# A nanobody against a bacterial DinB-like protein

An arginine marks this site on a bacterial DinB-like domain-containing protein, standing where a helix gives way to a loop. Nearby lie a tryptophan, other hydrophobic residues and a short strand. All structures and changes in binding described here are computed; none is measured.

Target: MALKDFIQSSFDRHYASMMQAVEGLTPEEFVWRPGPASNSIGFLVWHYGRALDMWIQTQARGTQQLWETEWAYKFNRPPDPADLGFGYTEAQLAAFELPAIEVVLAYAEAARANAMAFLAAWDDEALDRETIPHRRGGTISLATLFEMLLWEVNQHGGQIAYLRGMQRGLNS

Starting nanobody: QVQLQESGGGLVQAGGSLRLSCAASGNISSNGRTGWYRQAPGKEREFVAAIQYNGAANYADSVKGRFTISRDNAKNTVYLQMNSLKPEDTAVYYCASDVGRYWGQGTQVTVSS

Here is the predicted structure of the unmutated complex.
């Protein structure tokens, strides 16, 4: 299996699993949190979109995020490229509001599609050869970027599945 | 699709200066980070400098303090001001955008000792 095909297949599996976990949730379940310092499924789906958008648009491409130009407005939030939900205080979590489930899912799909279109521009050799700046200095390859993104999305996928199990039981 | 056109190369004596330009055209709404790369005969292409849409810039260690990258968004043009040029700066200079998705044709810079 070529490296690019492995990356694509892994993102496709993860995305399908995430979409299955959110299938049929009520608005209340979508934003439900097990405690004041915990994330909701909706927050994690939003964060999925924010992470892909930031890493592809800002870090790799050095351009505006989909969040900045369109989607922040649909969430009725400031178009802040740094707002990923990372490091939120309990007060910020308590004040965090999401639009309708359909809008949150549409953003996640737009960010995913954008990331996959970027992946499609490269062959396997280019994924190892081409580099982008790292936030802490130096560079990372495109292959490393997608490895880090896969690590990110699988972590949050597991968190979403766990919350789904808390709400509806295992295997529901 | 984005097209990139370099200009401003030439022959210059060591210690001299040149200013390279990279003009972008086409579907420039997707124009991201633009960078300069150089390739000397028999060597691998190396990174020189890059600039993001918002003006944030980064440089290779070998050119820091001598080269300055800038952009004019109204003209869709990125500039590389090269000062204190050395013979080892002799190369074909390429501009590239969107992580090297788009490349210009290159412009020759020759620094004589």
């Amino acid at each position: 299996m070529a490296l690019k095909d492995f990356i694509q297949s892994s993102f496709d599996r993860h995305y399908a699993s995430m979409m299955q976990a959110v299938e049929g949730l009520t608005p209340e379940e979508f934003v439900w949190r097990p405690g004041p310092a915990s994330n909701s499924i909706g927050f994690l789906v939003w964060h999925y979109g924010r992470a892909l958008d930031m890493w592809i648009q800002t870090q790799a491409r050095g351009t505006q995020q989909l969040w900045e130009t369109e989607w922040a407005y649909k969430f009725n939030r400031p178009p802040d490229p740094a707002d990923l939900g990372f490091g939120y205080t309990e007060a910020q979590l308590a004040a965090f509001e999401l639009p309708a489930i359909e809008v949150v899912l549409a953003y996640a799909e737009a960010a995913r599609a954008n990331a996959m279109a970027f992946l499609a521009a490269w062959d396997d050799e280019a994924l190892d050869r081409e580099t982008i700046p790292h936030r802490r200095g130096g560079t990372i390859s495109l292959a490393t970027l997608f490895e880090m993104l896969l690590w990110e999305v699988n972590q949050h996928g597991g968190q979403i599945a766990y919350l789904r199990g808390m709400q509806r039981g295992l295997n529901s | 699709q984005v097209q990139l056109q370099e200009s401003g190369g030439g022959l210059v004596q060591a210690g001299g200066s040149l200013r390279l330009s990279c003009a972008a055209s086409g579907n420039i709404s997707s124009n991201g980070r633009t960078g300069w790369y150089r390739q000397a005969p028999g060597k691998e292409r190396e990174f020189v400098a890059a600039i993001q849409y918002n003006g944030a810039a980064n440089y290779a260690d070998s050119v820091k303090g001598r080269f300055t990258i800038s952009r004019d968004n109204a003209k869709n043009t990125v500039y590389l001001q090269m000062n204190s040029l050395k013979p080892e700066d002799t190369a074909v200079y390429y501009c590239a955008s969107d992580v090297g998705r788009y490349w210009g044709q290159g412009t020759q810079v020759t620094v004589s000792s």

Numbering is sequential along each chain, not by an antibody scheme. Each mutant is compared with the parent sequence, the best design so far, which stays unchanged unless stated. All mutations are in the nanobody's binding loops, the CDRs.

## The three binding loops

What does R33S+V99I+G100E do?

Prediction: It comes out far behind, with no reliable pose. In the parent, CDR1's Arg33 hydrogen-bonds to the target backbone from Thr58 to Arg61. In CDR3, Val99 nestles among hydrophobic target residues, including Phe118 and Trp122, and Gly100 grazes Trp122. Serine's short reach or crowding in CDR3 could be responsible.

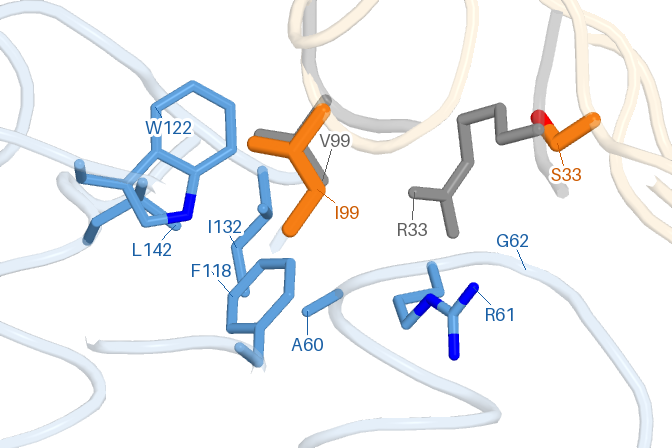
V99I and R33S overlaid on the parent's pose near target Arg61, Phe118 and Trp122, with old side chains gray, new ones orange and target residues blue. The close-ups each come from a single predicted structure, whose polar contacts are dashed; some don't hold up in repeat predictions, and the text doesn't count them.

How does N31R in CDR1 fare?

Prediction: It is neutral. Asn31 only brushes target Thr63, and arginine finds no lasting partner, so little seems lost or gained.

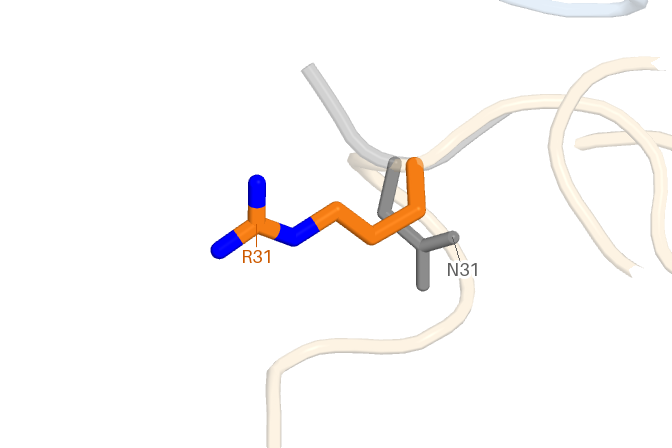
N31R, with no target residue close enough to draw.

What follows from R33P+Q52L+Y53W?

Prediction: The modelled interaction gets much weaker, and its geometry becomes uncertain. In CDR2, Gln52 rests on target Gly62, to which Tyr53 makes a backbone hydrogen bond. Proline at 33 lacks both arginine's side-chain donors and a backbone NH, making it a plausible but unproven culprit.

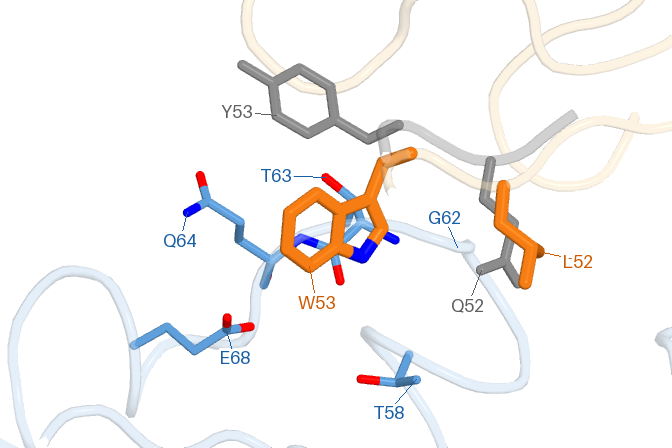
Y53W and Q52L overlaid on the parent's pose near target Gly62, Thr63 and Gln64.

What is the effect of G100K?

Prediction: It is strongly deleterious, leaving no dependable pose. Gly100's faint contact with target Trp122 does not explain this, though replacing glycine can restrict a loop's shape.

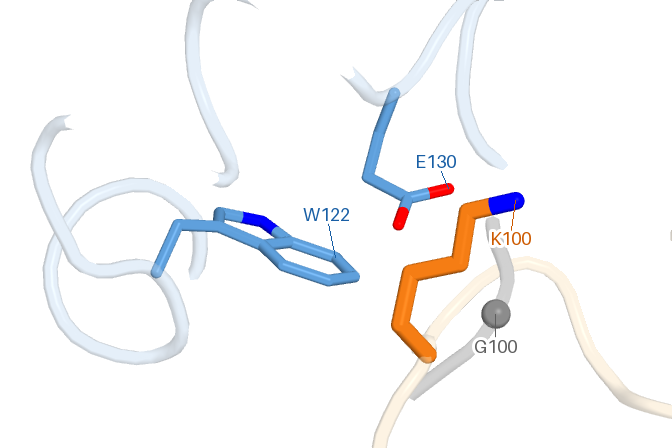
G100K overlaid on the parent's pose near target Trp122 and Glu130.

And Q52N+Y53F+G100K?

Prediction: This mutant comes out ahead and becomes the parent sequence. Asn52 still rests on target Gly62, while Phe53 keeps the backbone bond and lies against target Thr63 and Gln64 without needing a hydroxyl. Lys100 just reaches target Glu130, and framework Arg45 no longer sits near the like-charged target Arg129. Since G100K alone fell behind, its effect evidently depends on CDR2, but no single mutation can be credited.

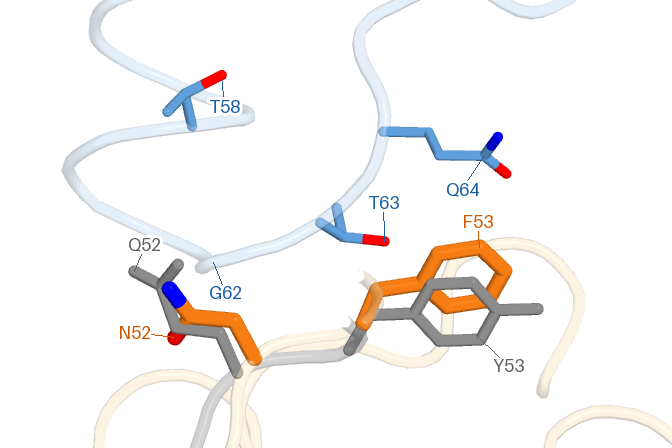
Y53F and Q52N beside target Gly62, Thr63 and Gln64.

## Around the target's Arg61 and Trp122

What happens with D98I in CDR3?

Prediction: Binding is expected to diminish sharply, and no trustworthy pose emerges. Asp98 forms a salt bridge with target Arg61. Isoleucine cannot, probably leaving that positive charge uncompensated.

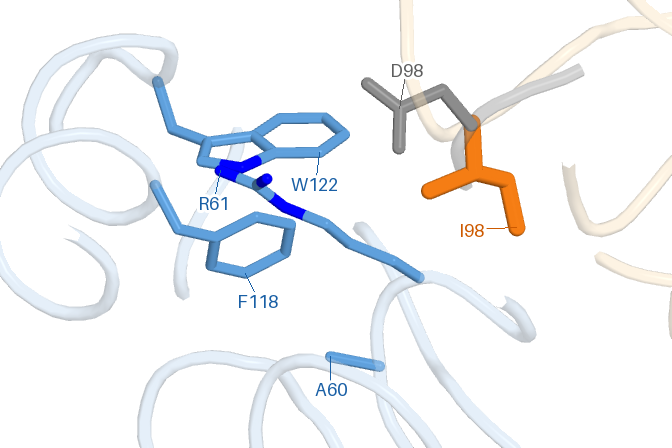
D98I near target Ala60, Arg61 and Trp122.

Where does S30K+G32D+R101G land?

Prediction: It lands far behind, without a credible pose. Ser30 has no regular partner, Gly32 skims target residues 61 to 63, and Arg101 in CDR3 leans on target Ala121 and Trp122. Aspartate may crowd the target loop, while glycine at 101 gives up side-chain packing; their effects cannot be separated.

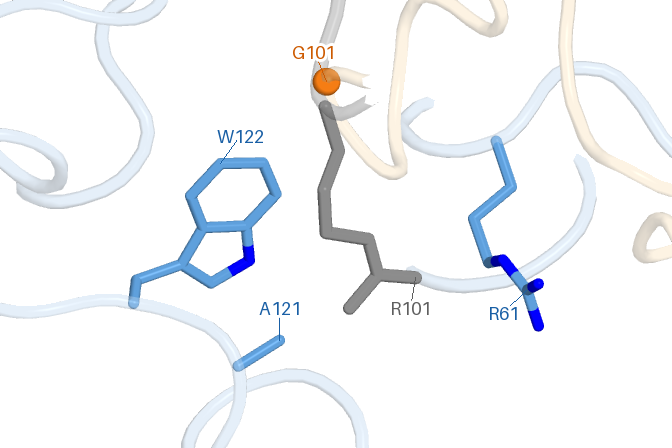
R101G overlaid on the parent's pose near target Arg61, Ala121 and Trp122.

What does V99T change?

Prediction: The modelled interaction weakens greatly, and the pose is unresolved. Val99 sits against target Phe118, Trp122 and Ile132. Threonine has nearly the same shape, so the likely cost is burying a hydroxyl among nonpolar groups.

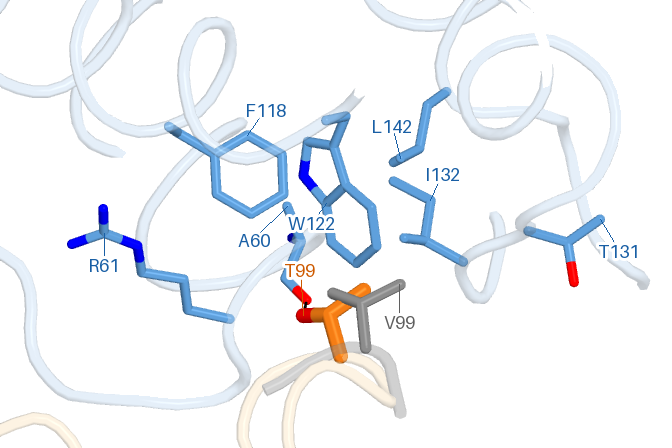
V99T among target Phe118, Trp122, Ile132 and Leu142.

How does K100L compare?

Prediction: It is highly deleterious, with no convincing pose. Lys100 only grazes target Glu130 here, so direct contact explains little. Leucine may forfeit a longer-range attraction to that acid.

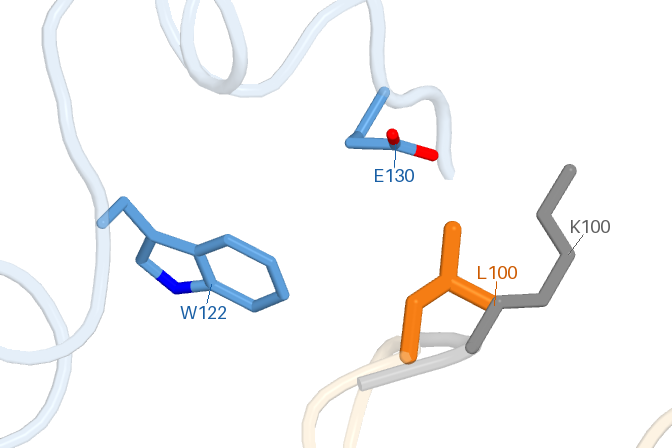
K100L near target Trp122 and Glu130.

## The edges of the interface

What comes of N31L?

Prediction: It is predicted to boost binding greatly and becomes the parent sequence. In the preceding parent, Asn31 makes a hydrogen bond involving backbone with target Thr63, whereas leucine merely brushes that residue. These contacts do not explain the gain; an indirect effect on loop positioning is possible.

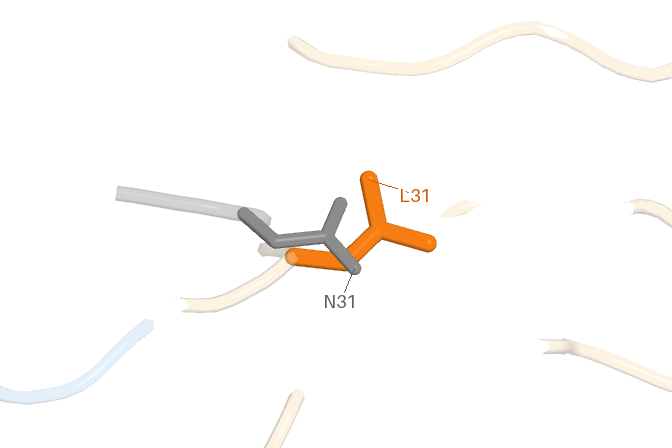
N31L, with no target residue near enough to show.

What does R101Q do?

Prediction: It comes out behind. Glutamine removes a positive charge near target Arg61 and still touches target Trp122, but loses target Ala121. The lost packing may outweigh any relief from repulsion.

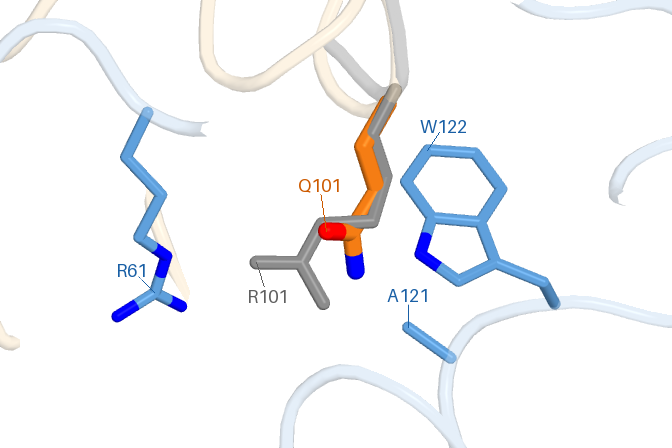
R101Q beside target Arg61, Ala121 and Trp122.

And R101K?

Prediction: The modelled interaction gets far weaker. Lysine still meets target Ala121 and Trp122, so the contacts leave the size of the loss unexplained. Arginine's broad, flat guanidinium may suit this surface better than either replacement.

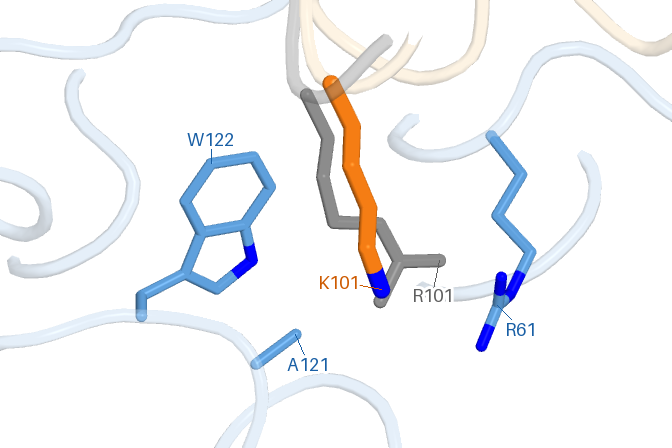
R101K beside target Arg61, Ala121 and Trp122.

How does G32E+K100T+R101M fare?

Prediction: It falls well behind and yields no reliable pose. In this parent, Lys100 forms a salt bridge with target Glu130, which threonine cannot keep. Losing Arg101's guanidinium or adding bulk at 32, beside the target loop, may also contribute.

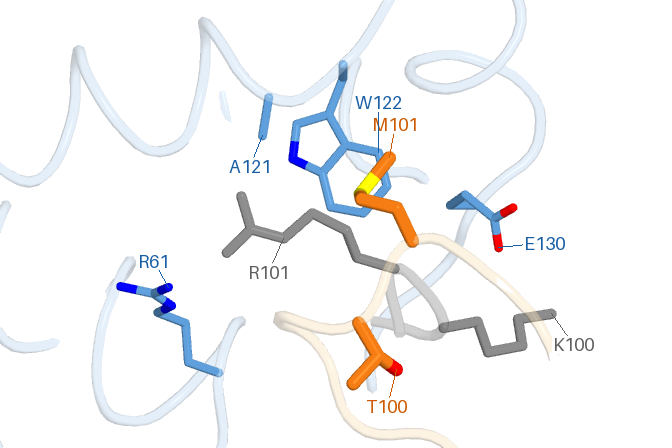
R101M and K100T overlaid on the parent's pose near target Arg61, Trp122 and Glu130.

## Along the target's Gly62 loop

What results from R33Y+N52R+V99A?

Prediction: The combination is severely deleterious, and its placement is uncertain. Tyrosine is unlikely to reproduce Arg33's bonds to the backbone of target Gln59 and Ala60. Arginine at 52 adds bulk by target Gly62, and alanine probably underfills Val99's hydrophobic niche. Any could contribute.

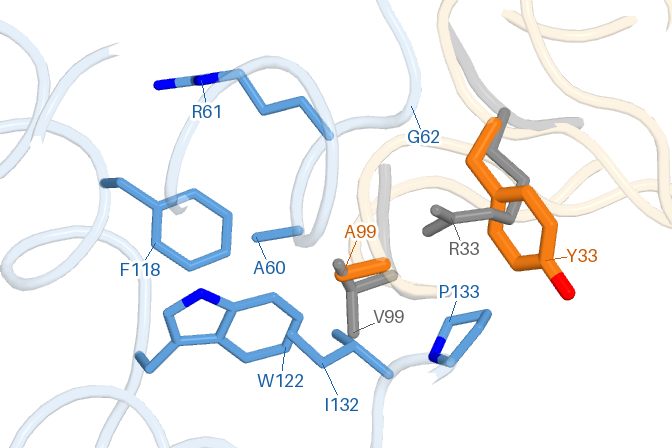
R33Y and V99A near target Arg61, Phe118, Trp122 and Pro133.

What about L31F+R33S+N52I?

Prediction: Computed binding diminishes steeply, with no settled pose. Leu31 skims target Thr63 and Asn52 rests on target Gly62; both become bulkier. Serine again removes the long side chain that reaches the target backbone and Pro133, though Arg33 is never mutated alone.

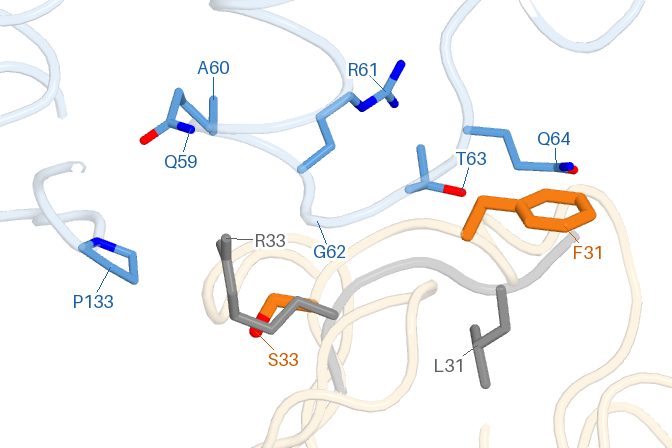
R33S and L31F overlaid on the parent's pose near target Arg61, Thr63 and Pro133.

Where does L31N+F53W+R101Q rank?

Prediction: It comes out far behind, lacking a dependable pose. It undoes the beneficial leucine at 31 and repeats the deleterious glutamine at 101, which may suffice. The larger ring at 53, by target Thr63 and Gln64, cannot be judged from this mutant.

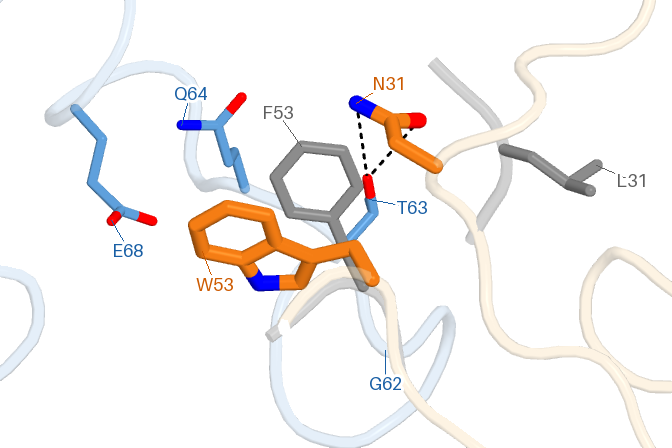
F53W and L31N near target Gly62, Thr63 and Gln64.

What does F53W do alone?

Prediction: It is neutral. Tryptophan keeps the backbone bond to target Gly62 and the packing against target Thr63 and Gln64. There appears to be room for a larger ring, but no reward for it.

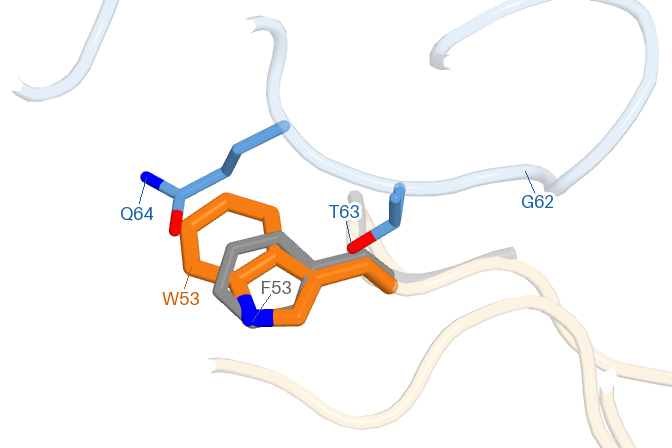
F53W beside target Gly62, Thr63 and Gln64.

## The whole interface

The best design carries N31L+Q52N+Y53F+G100K. It comes out far ahead of the starting nanobody in the prediction, with a confidently modelled interface.

Final nanobody: QVQLQESGGGLVQAGGSLRLSCAASGNISSLGRTGWYRQAPGKEREFVAAINFNGAANYADSVKGRFTISRDNAKNTVYLQMNSLKPEDTAVYYCASDVKRYWGQGTQVTVSS

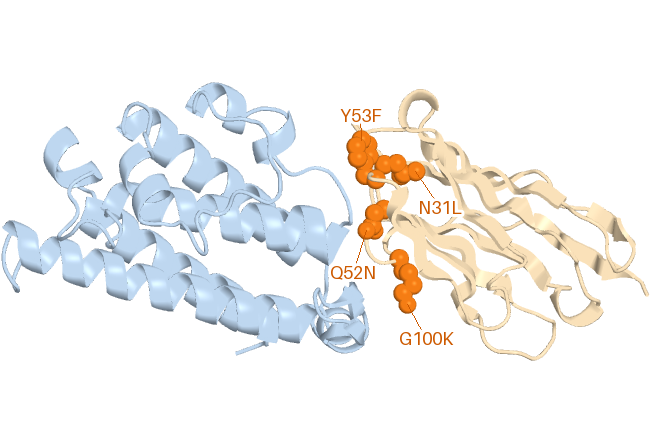
The final complex, with the target pale blue, the nanobody pale orange and side chains differing from the start as orange spheres.

The predictions favor a binder with an acid at 98 to meet target Arg61, and nonpolar valine at 99 against target Phe118, Trp122, Ile132 and Leu142. Arginine is preferred at 101, on target Ala121 and Trp122, despite the nearby like charge. Lysine at 100 pairs with target Glu130, but is favored only alongside the Asn52 and Phe53 changes.

Along the target's Gly62 loop, the models favor leucine at 31 and accept phenylalanine or tryptophan at 53. Arg33, which bonds to the target backbone, and the small Gly32 appear worth keeping, although that evidence comes only from combined mutations.

The predictions argue against removing the charge at 98 or 100, putting a hydroxyl at 99, or assuming that lysine can stand in for arginine at 101.